# A minibinder for human glutaredoxin-2

The target was the glutaredoxin domain of human mitochondrial glutaredoxin-2.

Target sequence: VNQIQETISDNCVVIFSKTSCSYCTMAKKLFHDMNVNYKVVELDLLEYGNQFQDALYKMTGERTVPRIFVNGTFIGGATDTHRLHKEGKLLPLVHQCYLKK

Starting binder sequence: PPETDEERTDRQFAVMFIVEPVGKRVLAEAGPGDTLLEIYERGLAAIEALRGELSPESLADAPVFIYDYLMNKFDADPALHNEEEMARVRARAQ

Predicted structure:
Amino acid sequence: VNQIQETISDNCVVIFSKTSCSYCTMAKKLFHDMNVNYKVVELDLLEYGNQFQDALYKMTGERTVPRIFVNGTFIGGATDTHRLHKEGKLLPLVHQCYLKK
Amino acid sequence: PPETDEERTDRQFAVMFIVEPVGKRVLAEAGPGDTLLEIYERGLAAIEALRGELSPESLADAPVFIYDYLMNKFDADPALHNEEEMARVRARAQ
Repeated sequence: VNQIQETISDNCVVIFSKTSCSYCTMAKKLFHDMNVNYKVVELDLLEYGNQFQDALYKMTGERTVPRIFVNGTFIGGATDTHRLHKEGKLLPLVHQCYLKK
Repeated sequence: PPETDEERTDRQFAVMFIVEPVGKRVLAEAGPGDTLLEIYERGLAAIEALRGELSPESLADAPVFIYDYLMNKFDADPALHNEEEMARVRARAQ
């Protein structure tokens, strides 16, 4: 939990991901195409990845990947994030990271 | 001419949006006696029924997205989670 909190505090966009999941790949592509820097934590490459998923479940309500955070706030999975993007709401959330307030 | 990376990304998100309701329906229709493999096979059959509605590239992507949608749900839901059955789905999908 502390590691998750540190990561989402230190990075504007954080994707908790598995390398084997196409939904995670699509989330990464979304931010890449927006020219937004993002931090990836690949849970399937971590020895204690299941414990990360359990902590993410407690924080977000689901163990599914991806779990995506912007400016320290959970915004959803891949389809939720894409919906925010199509509604014009995702980029403003990302830009809040740079407002220094 | 080949797709740009951006065009492929847009098409793949469209496929995800089409597959998501299919996966939700297949899970909602599942009964207590159904194996995970049976549920997955219904997902594959449901996306095959979309053949006339998708481009060949999109139809080629749909099996991967339905697999990942369902496996994500199987892993996440304690009522569905079963390592042996998930291994069978994984083997079926290769």

All structures and binding outcomes described here were predicted by computation, and none was measured.

## The interface around target Ser22 and His82

The first mutant changed binder Asp68 to Val, in helix 3. The aspartate had rested against target Cys21 and Tyr23 and hydrogen-bonded to both the side chain and backbone of target Ser22. Predicted binding was greatly reduced, and the starting design remained the parent sequence. The mutant could not be placed reliably on the target, probably because a valine side chain cannot accept those hydrogen bonds.

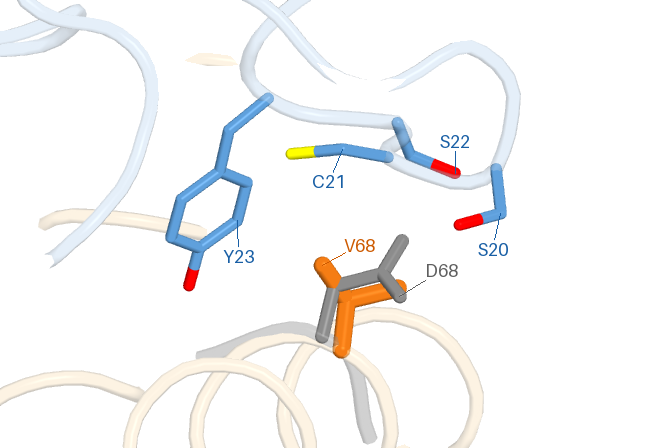
Binder Asp68 to Val, with the old side chain gray, the new one orange, and target Ser20, Cys21, Ser22 and Tyr23 blue. Dashes in these pictures mark polar contacts in a single prediction; the description keeps to bonds found in a majority of the models.

The next mutant combined Phe17 to Arg in binder helix 1 with Tyr69 to Phe and Ala76 to Ser in helix 3. The old residues had touched target His82, Tyr23 and Arg63, respectively. Predicted binding improved, and this became the parent sequence. Arg17 hydrogen-bonded to target His82 and the Thr79 backbone, Ser76 bonded to target Gln53, and Phe69 only grazed target Tyr23. Binder Asp10 also engaged target His82 and Lys86. The new polar contacts may have outweighed hydrogen bonds lost elsewhere, although no single replacement could be credited.

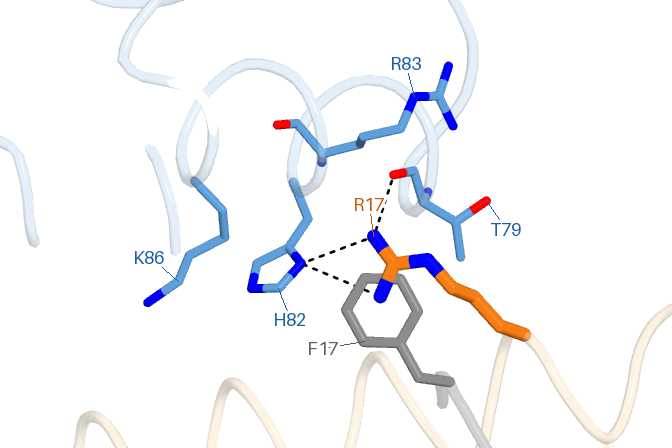
Binder Phe17 to Arg, beside target Thr79, His82, Arg83 and Lys86.

In helix 1, binder Glu20, which lay against target Tyr23, was changed to Pro. Predicted binding was essentially unchanged, and the parent sequence was kept. Proline made only marginal contact with the tyrosine. Since proline also tends to disturb helices, its tolerance suggested that this position contributed little.

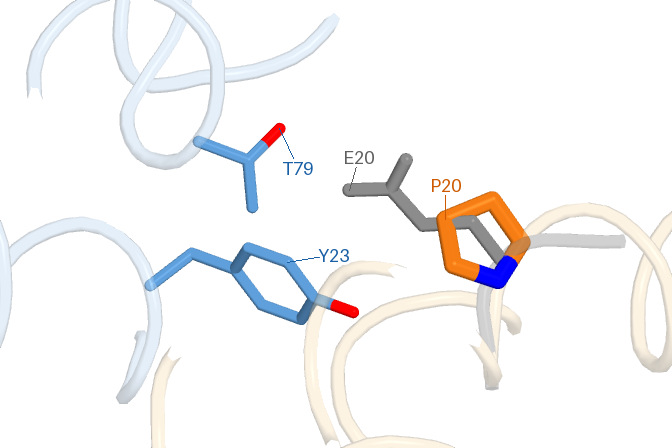
Binder Glu20 to Pro, near target Tyr23 and Thr79.

Binder Asp10 to His altered a helix 1 residue that had hydrogen-bonded to target His82 and formed a salt bridge with target Lys86. The mutant was predicted to bind more weakly and was set aside. Histidine merely brushed His82, and binder Phe13 lost contact with target Ala78 and Thr79. A largely neutral ring was probably a poor substitute for a carboxylate facing lysine.

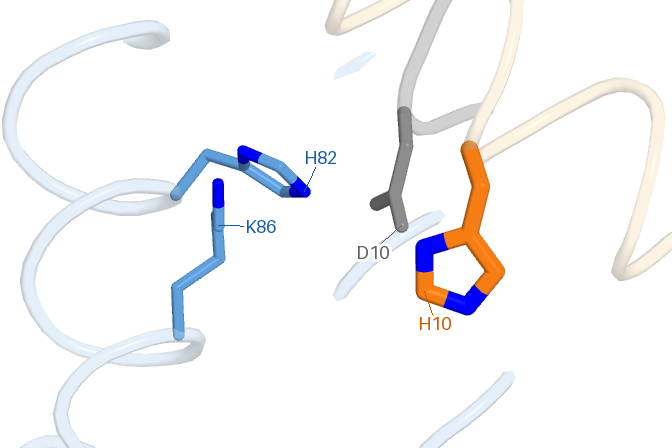
Binder Asp10 to His, opposite target His82 and Lys86.

Binder Asp10 was next changed to Leu, from the same parent with the same links to target His82 and Lys86. The predicted effect was negative, so aspartate stayed. Leucine found no lasting partner, and the contacts of binder Phe13 shifted much as before. Together, these mutants suggested that the aspartate helped hold helix 1 in position.

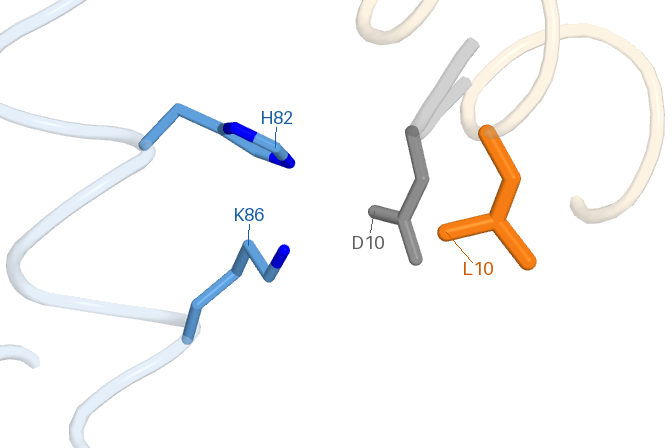
Binder Asp10 to Leu, opposite target His82 and Lys86.

## The target loop from Arg63 to Val65

Binder Pro78, a loop residue in glancing contact with target Arg63, was changed to Glu. The mutant was slightly superior by the score and became the parent sequence. Glutamate formed no persistent contact, even with the arginine, so the contacts did not explain the small gain.

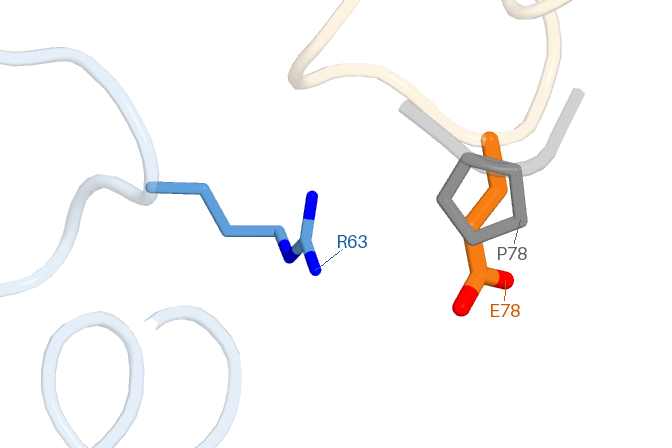
Binder Pro78 to Glu, near target Arg63.

Asn72 to Asp and Lys73 to Arg were made together in binder helix 3. Both old residues had leaned on target Thr64, and Asn72 had hydrogen-bonded to the backbone of target Val65. Predicted binding was stronger, and both replacements were carried forward. Those contacts survived, while Asp72 added a salt bridge to target Lys18. Aspartate plausibly supplied a complementary charge without changing the fit, but Arg73 may also have contributed.

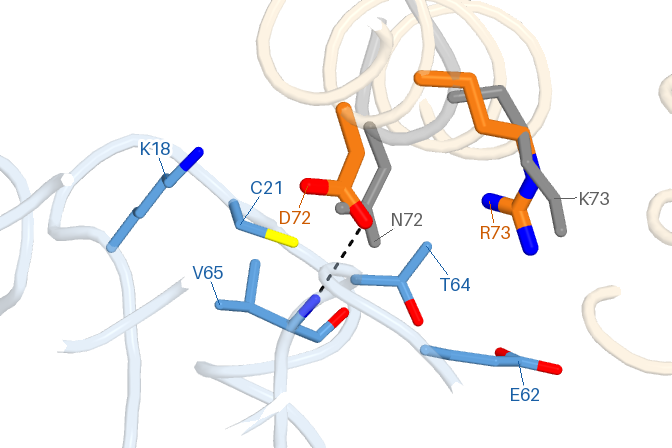
Binder Asn72 to Asp and Lys73 to Arg, among target Lys18, Cys21, Glu62, Thr64 and Val65.

## The target helices bearing Tyr23 and Thr79

The following mutant carried binder Arg17 to Tyr, Leu36 to Asn and Arg73 to Lys. Arg17 had bonded to target Thr79 and His82, Arg73 had touched target Thr64, and Leu36, in helix 2, had no regular target partner. Predicted binding was much weaker, and the parent sequence stood. Tyr17 still bonded to His82 but exchanged the backbone bond to Thr79 for one to target Arg83. Lys73 stayed on Thr64, Asn36 remained unengaged, and binder Glu6 lost a salt bridge to target Lys86. Either a shift of helix 1 or poorer packing within the binder could have been responsible.

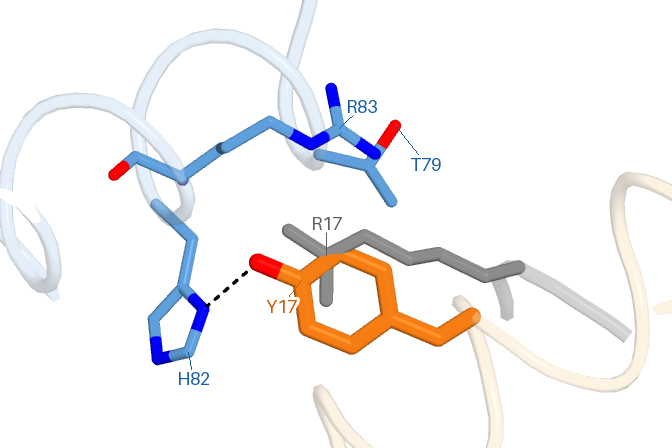
Binder Arg17 to Tyr, beside target Thr79, His82 and Arg83.

Gln12 to Leu in binder helix 1 was then combined with Val64 to Phe and Phe65 to Leu in helix 3. Gln12 had touched target Met26, Val64 had skimmed target Ser22, and Phe65 had covered target Ser22, Tyr23 and Met26. This mutant was far inferior by the score and was dropped. Leu12 kept its contact, Phe64 had no stable partner, and Leu65 reached only Tyr23. Loss of the broad aromatic surface at position 65 was a plausible cause, though not an isolated one.

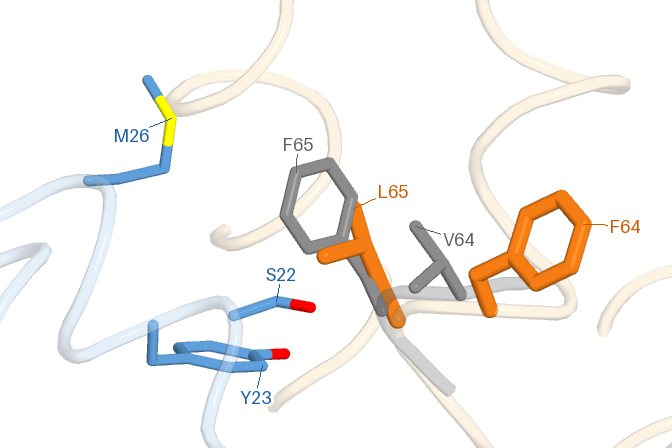
Binder Phe65 to Leu and Val64 to Phe, with target Ser22, Tyr23 and Met26.

Another mutant joined binder Asp10 to Glu, Met16 to Tyr and Asp72 to Thr. Met16, in helix 1, had nestled among target Tyr23, Met26 and Thr79, while Asp10 and Asp72 had paired with target Lys86 and Lys18, respectively. Predicted binding fell sharply, and none of the replacements was kept. No dependable binding arrangement emerged. A rigid ring may have fitted badly where flexible methionine had sat, and both salt bridges were put at risk as well.

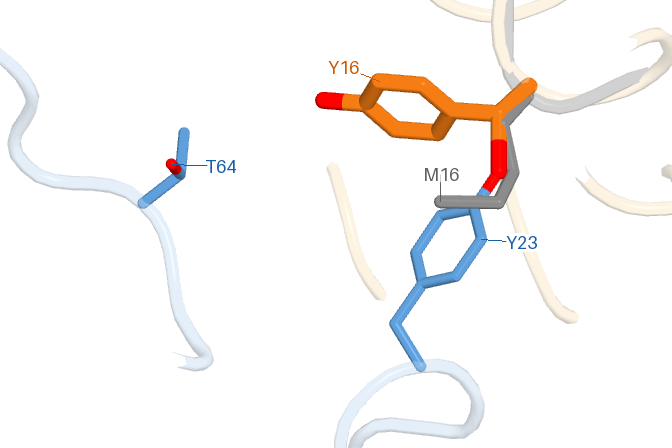
Binder Met16 to Tyr, with the old binder laid onto the new pose and target Tyr23 and Thr64 drawn.

Binder Phe13 to Leu was tested alone. From helix 1, the phenylalanine had spanned target Met26, Ala78, Thr79 and His82. The predicted effect was strongly negative, leaving the parent sequence in place. The binder's position became uncertain, suggesting that hydrophobic character alone was insufficient and that the larger, flat ring was needed to bridge these target helices.

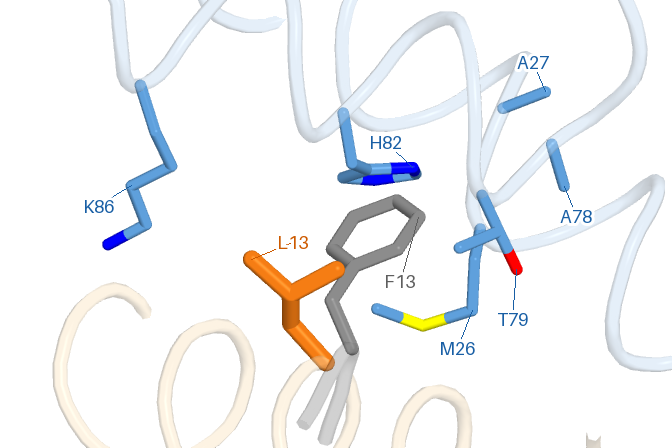
Binder Phe13 to Leu, with target residues including Met26, Ala78, Thr79 and His82.

Binder Phe65 to Ser and Phe69 to Met replaced rings that had both rested on target Tyr23, with Phe65 also reaching target Ser22 and Met26. The mutant was predicted to bind much more weakly and was discarded. Ser65 hydrogen-bonded to Tyr23, which Met69 scarcely reached. The new bond apparently could not repay the lost packing, in keeping with the earlier mutant containing Leu65.

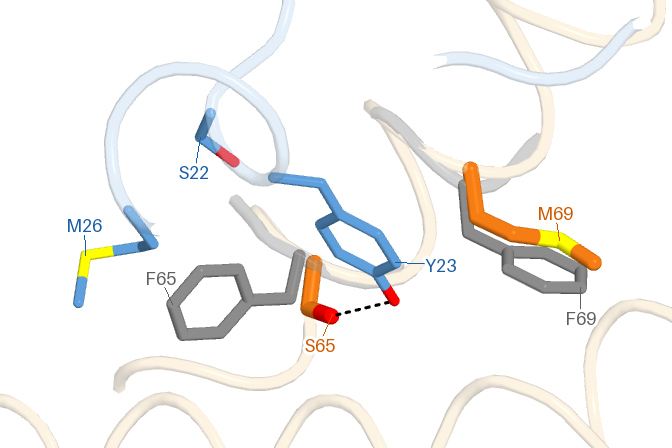
Binder Phe65 to Ser and Phe69 to Met, with target Ser22, Tyr23 and Met26.

Binder Met16 to Val was paired with Asp72 to Phe. Met16 had contacted target Tyr23, Met26 and Thr79, and Asp72 had engaged target Lys18, Thr64 and Val65. A large reduction in predicted binding followed, and the parent sequence was retained. Val16 no longer reached Thr79, while Phe72 lay against target Cys21 and Ser20 instead of the aspartate's partners. Both the shorter reach and the loss of polar bonds probably mattered.

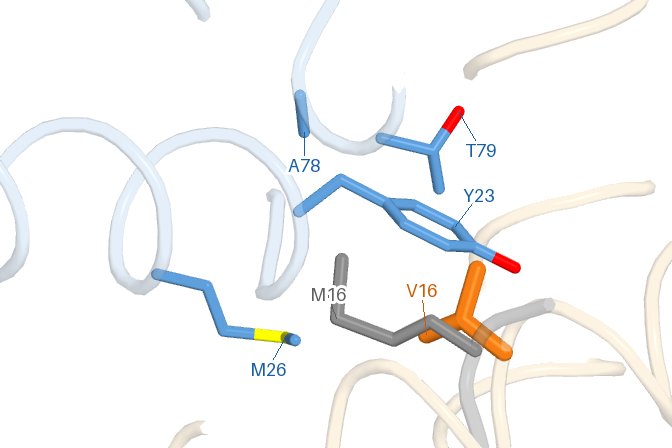
Binder Met16 to Val, among target Tyr23, Met26, Ala78 and Thr79.

Binder Asp10 to Gln, Met16 to Ile and Asp68 to Met came next. On the target, Asp10 had held His82 and Lys86, Met16 had lain across Tyr23, Met26 and Thr79, and Asp68 had bonded to Ser22. Predicted binding was far weaker, and the mutant was not adopted. The binder docked differently, with Gln10 disengaged, Ile16 on target Met26 and Lys29, and Met68 on target Tyr23, Met26 and His82. As with Val68, losing the bonds to Ser22 may have removed an anchor that oriented the binder.

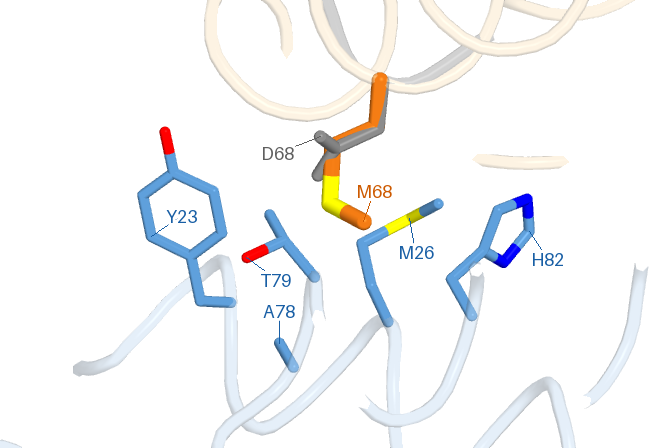
Binder Asp68 to Met, with the old binder laid onto the new pose near target Tyr23, Met26, Ala78, Thr79 and His82.

## Binder helix 3 and its adjoining loop

Binder Phe69 to Tyr and Arg73 to Lys restored the starting residues at positions touching target Tyr23 and Thr64, respectively. Predicted binding was reduced, so Phe69 and Arg73 stayed. The direct contacts persisted, but salt bridges disappeared between binder Asp72 and target Lys18 and between binder Glu6 and target Lys86. The effect therefore seemed indirect and could not be assigned to either replacement.

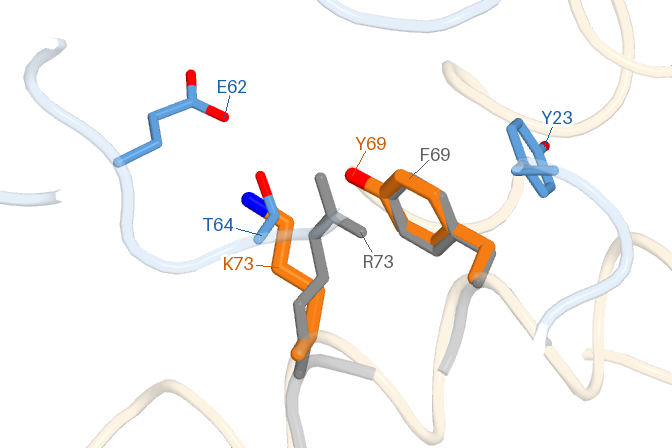
Binder Arg73 to Lys and Phe69 to Tyr, beside target Tyr23, Glu62 and Thr64.

Binder Glu78 to Pro restored the starting residue in the loop, where glutamate had lacked a consistent target partner. The mutant was predicted to bind more tightly and became the parent sequence. Proline again only brushed target Arg63, too little to explain the gain. Because the opposite replacement had earlier been slightly favored, the preference may have reflected the intervening changes at binder positions 72 and 73, or variation between predictions.

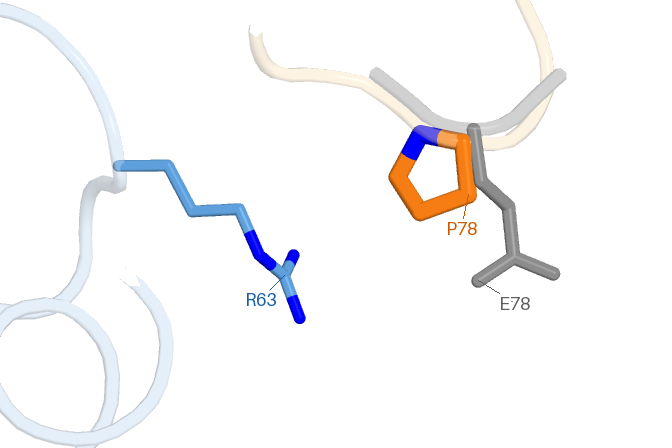
Binder Glu78 to Pro, near target Arg63.

## What the target wants from a binder

This last mutant was the best design overall, with a confidently modelled interface and far stronger predicted binding than the start. It retained Phe17 to Arg, Tyr69 to Phe, Asn72 to Asp, Lys73 to Arg and Ala76 to Ser.

Final binder sequence: PPETDEERTDRQFAVMRIVEPVGKRVLAEAGPGDTLLEIYERGLAAIEALRGELSPESLADAPVFIYDFLMDRFDSDPALHNEEEMARVRARAQ

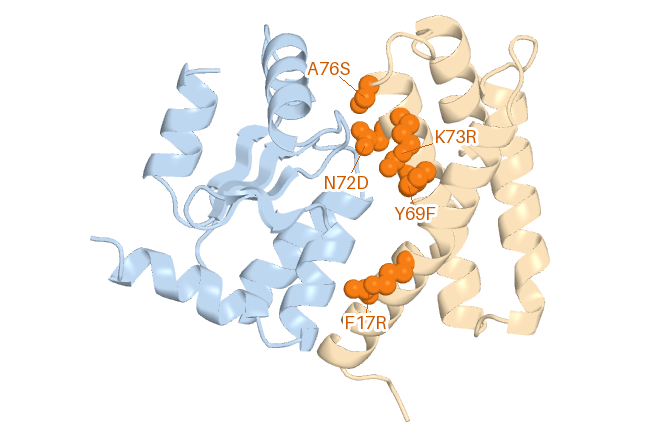
The final complex, with the target pale blue, the binder pale orange and side chains that differ from the start as orange spheres.

The predictions favored a center of large hydrophobic side chains, with binder Phe13, Met16, Phe65 and Phe69 together covering target Tyr23, Met26, Ala78, Thr79 and His82. Around it they favored short acidic side chains: binder Asp68 at target Ser22, Asp10 at target His82 and Lys86, and Asp72 at target Lys18 and the Val65 backbone. Binder Arg17 and Ser76 added hydrogen bonds, and Arg73 lay on target Thr64. The evidence was clearest for binder Asp10, Phe13 and Asp68, each of which was replaced alone, whereas support for the others came from combined replacements.

Binder position 20 tolerated proline, and position 78 showed no consistent preference. The changes to avoid, according to the predictions, were removing the charge of the interface aspartates, shrinking the central aromatic side chains and, less certainly, exchanging binder Met16 for a branched or aromatic residue.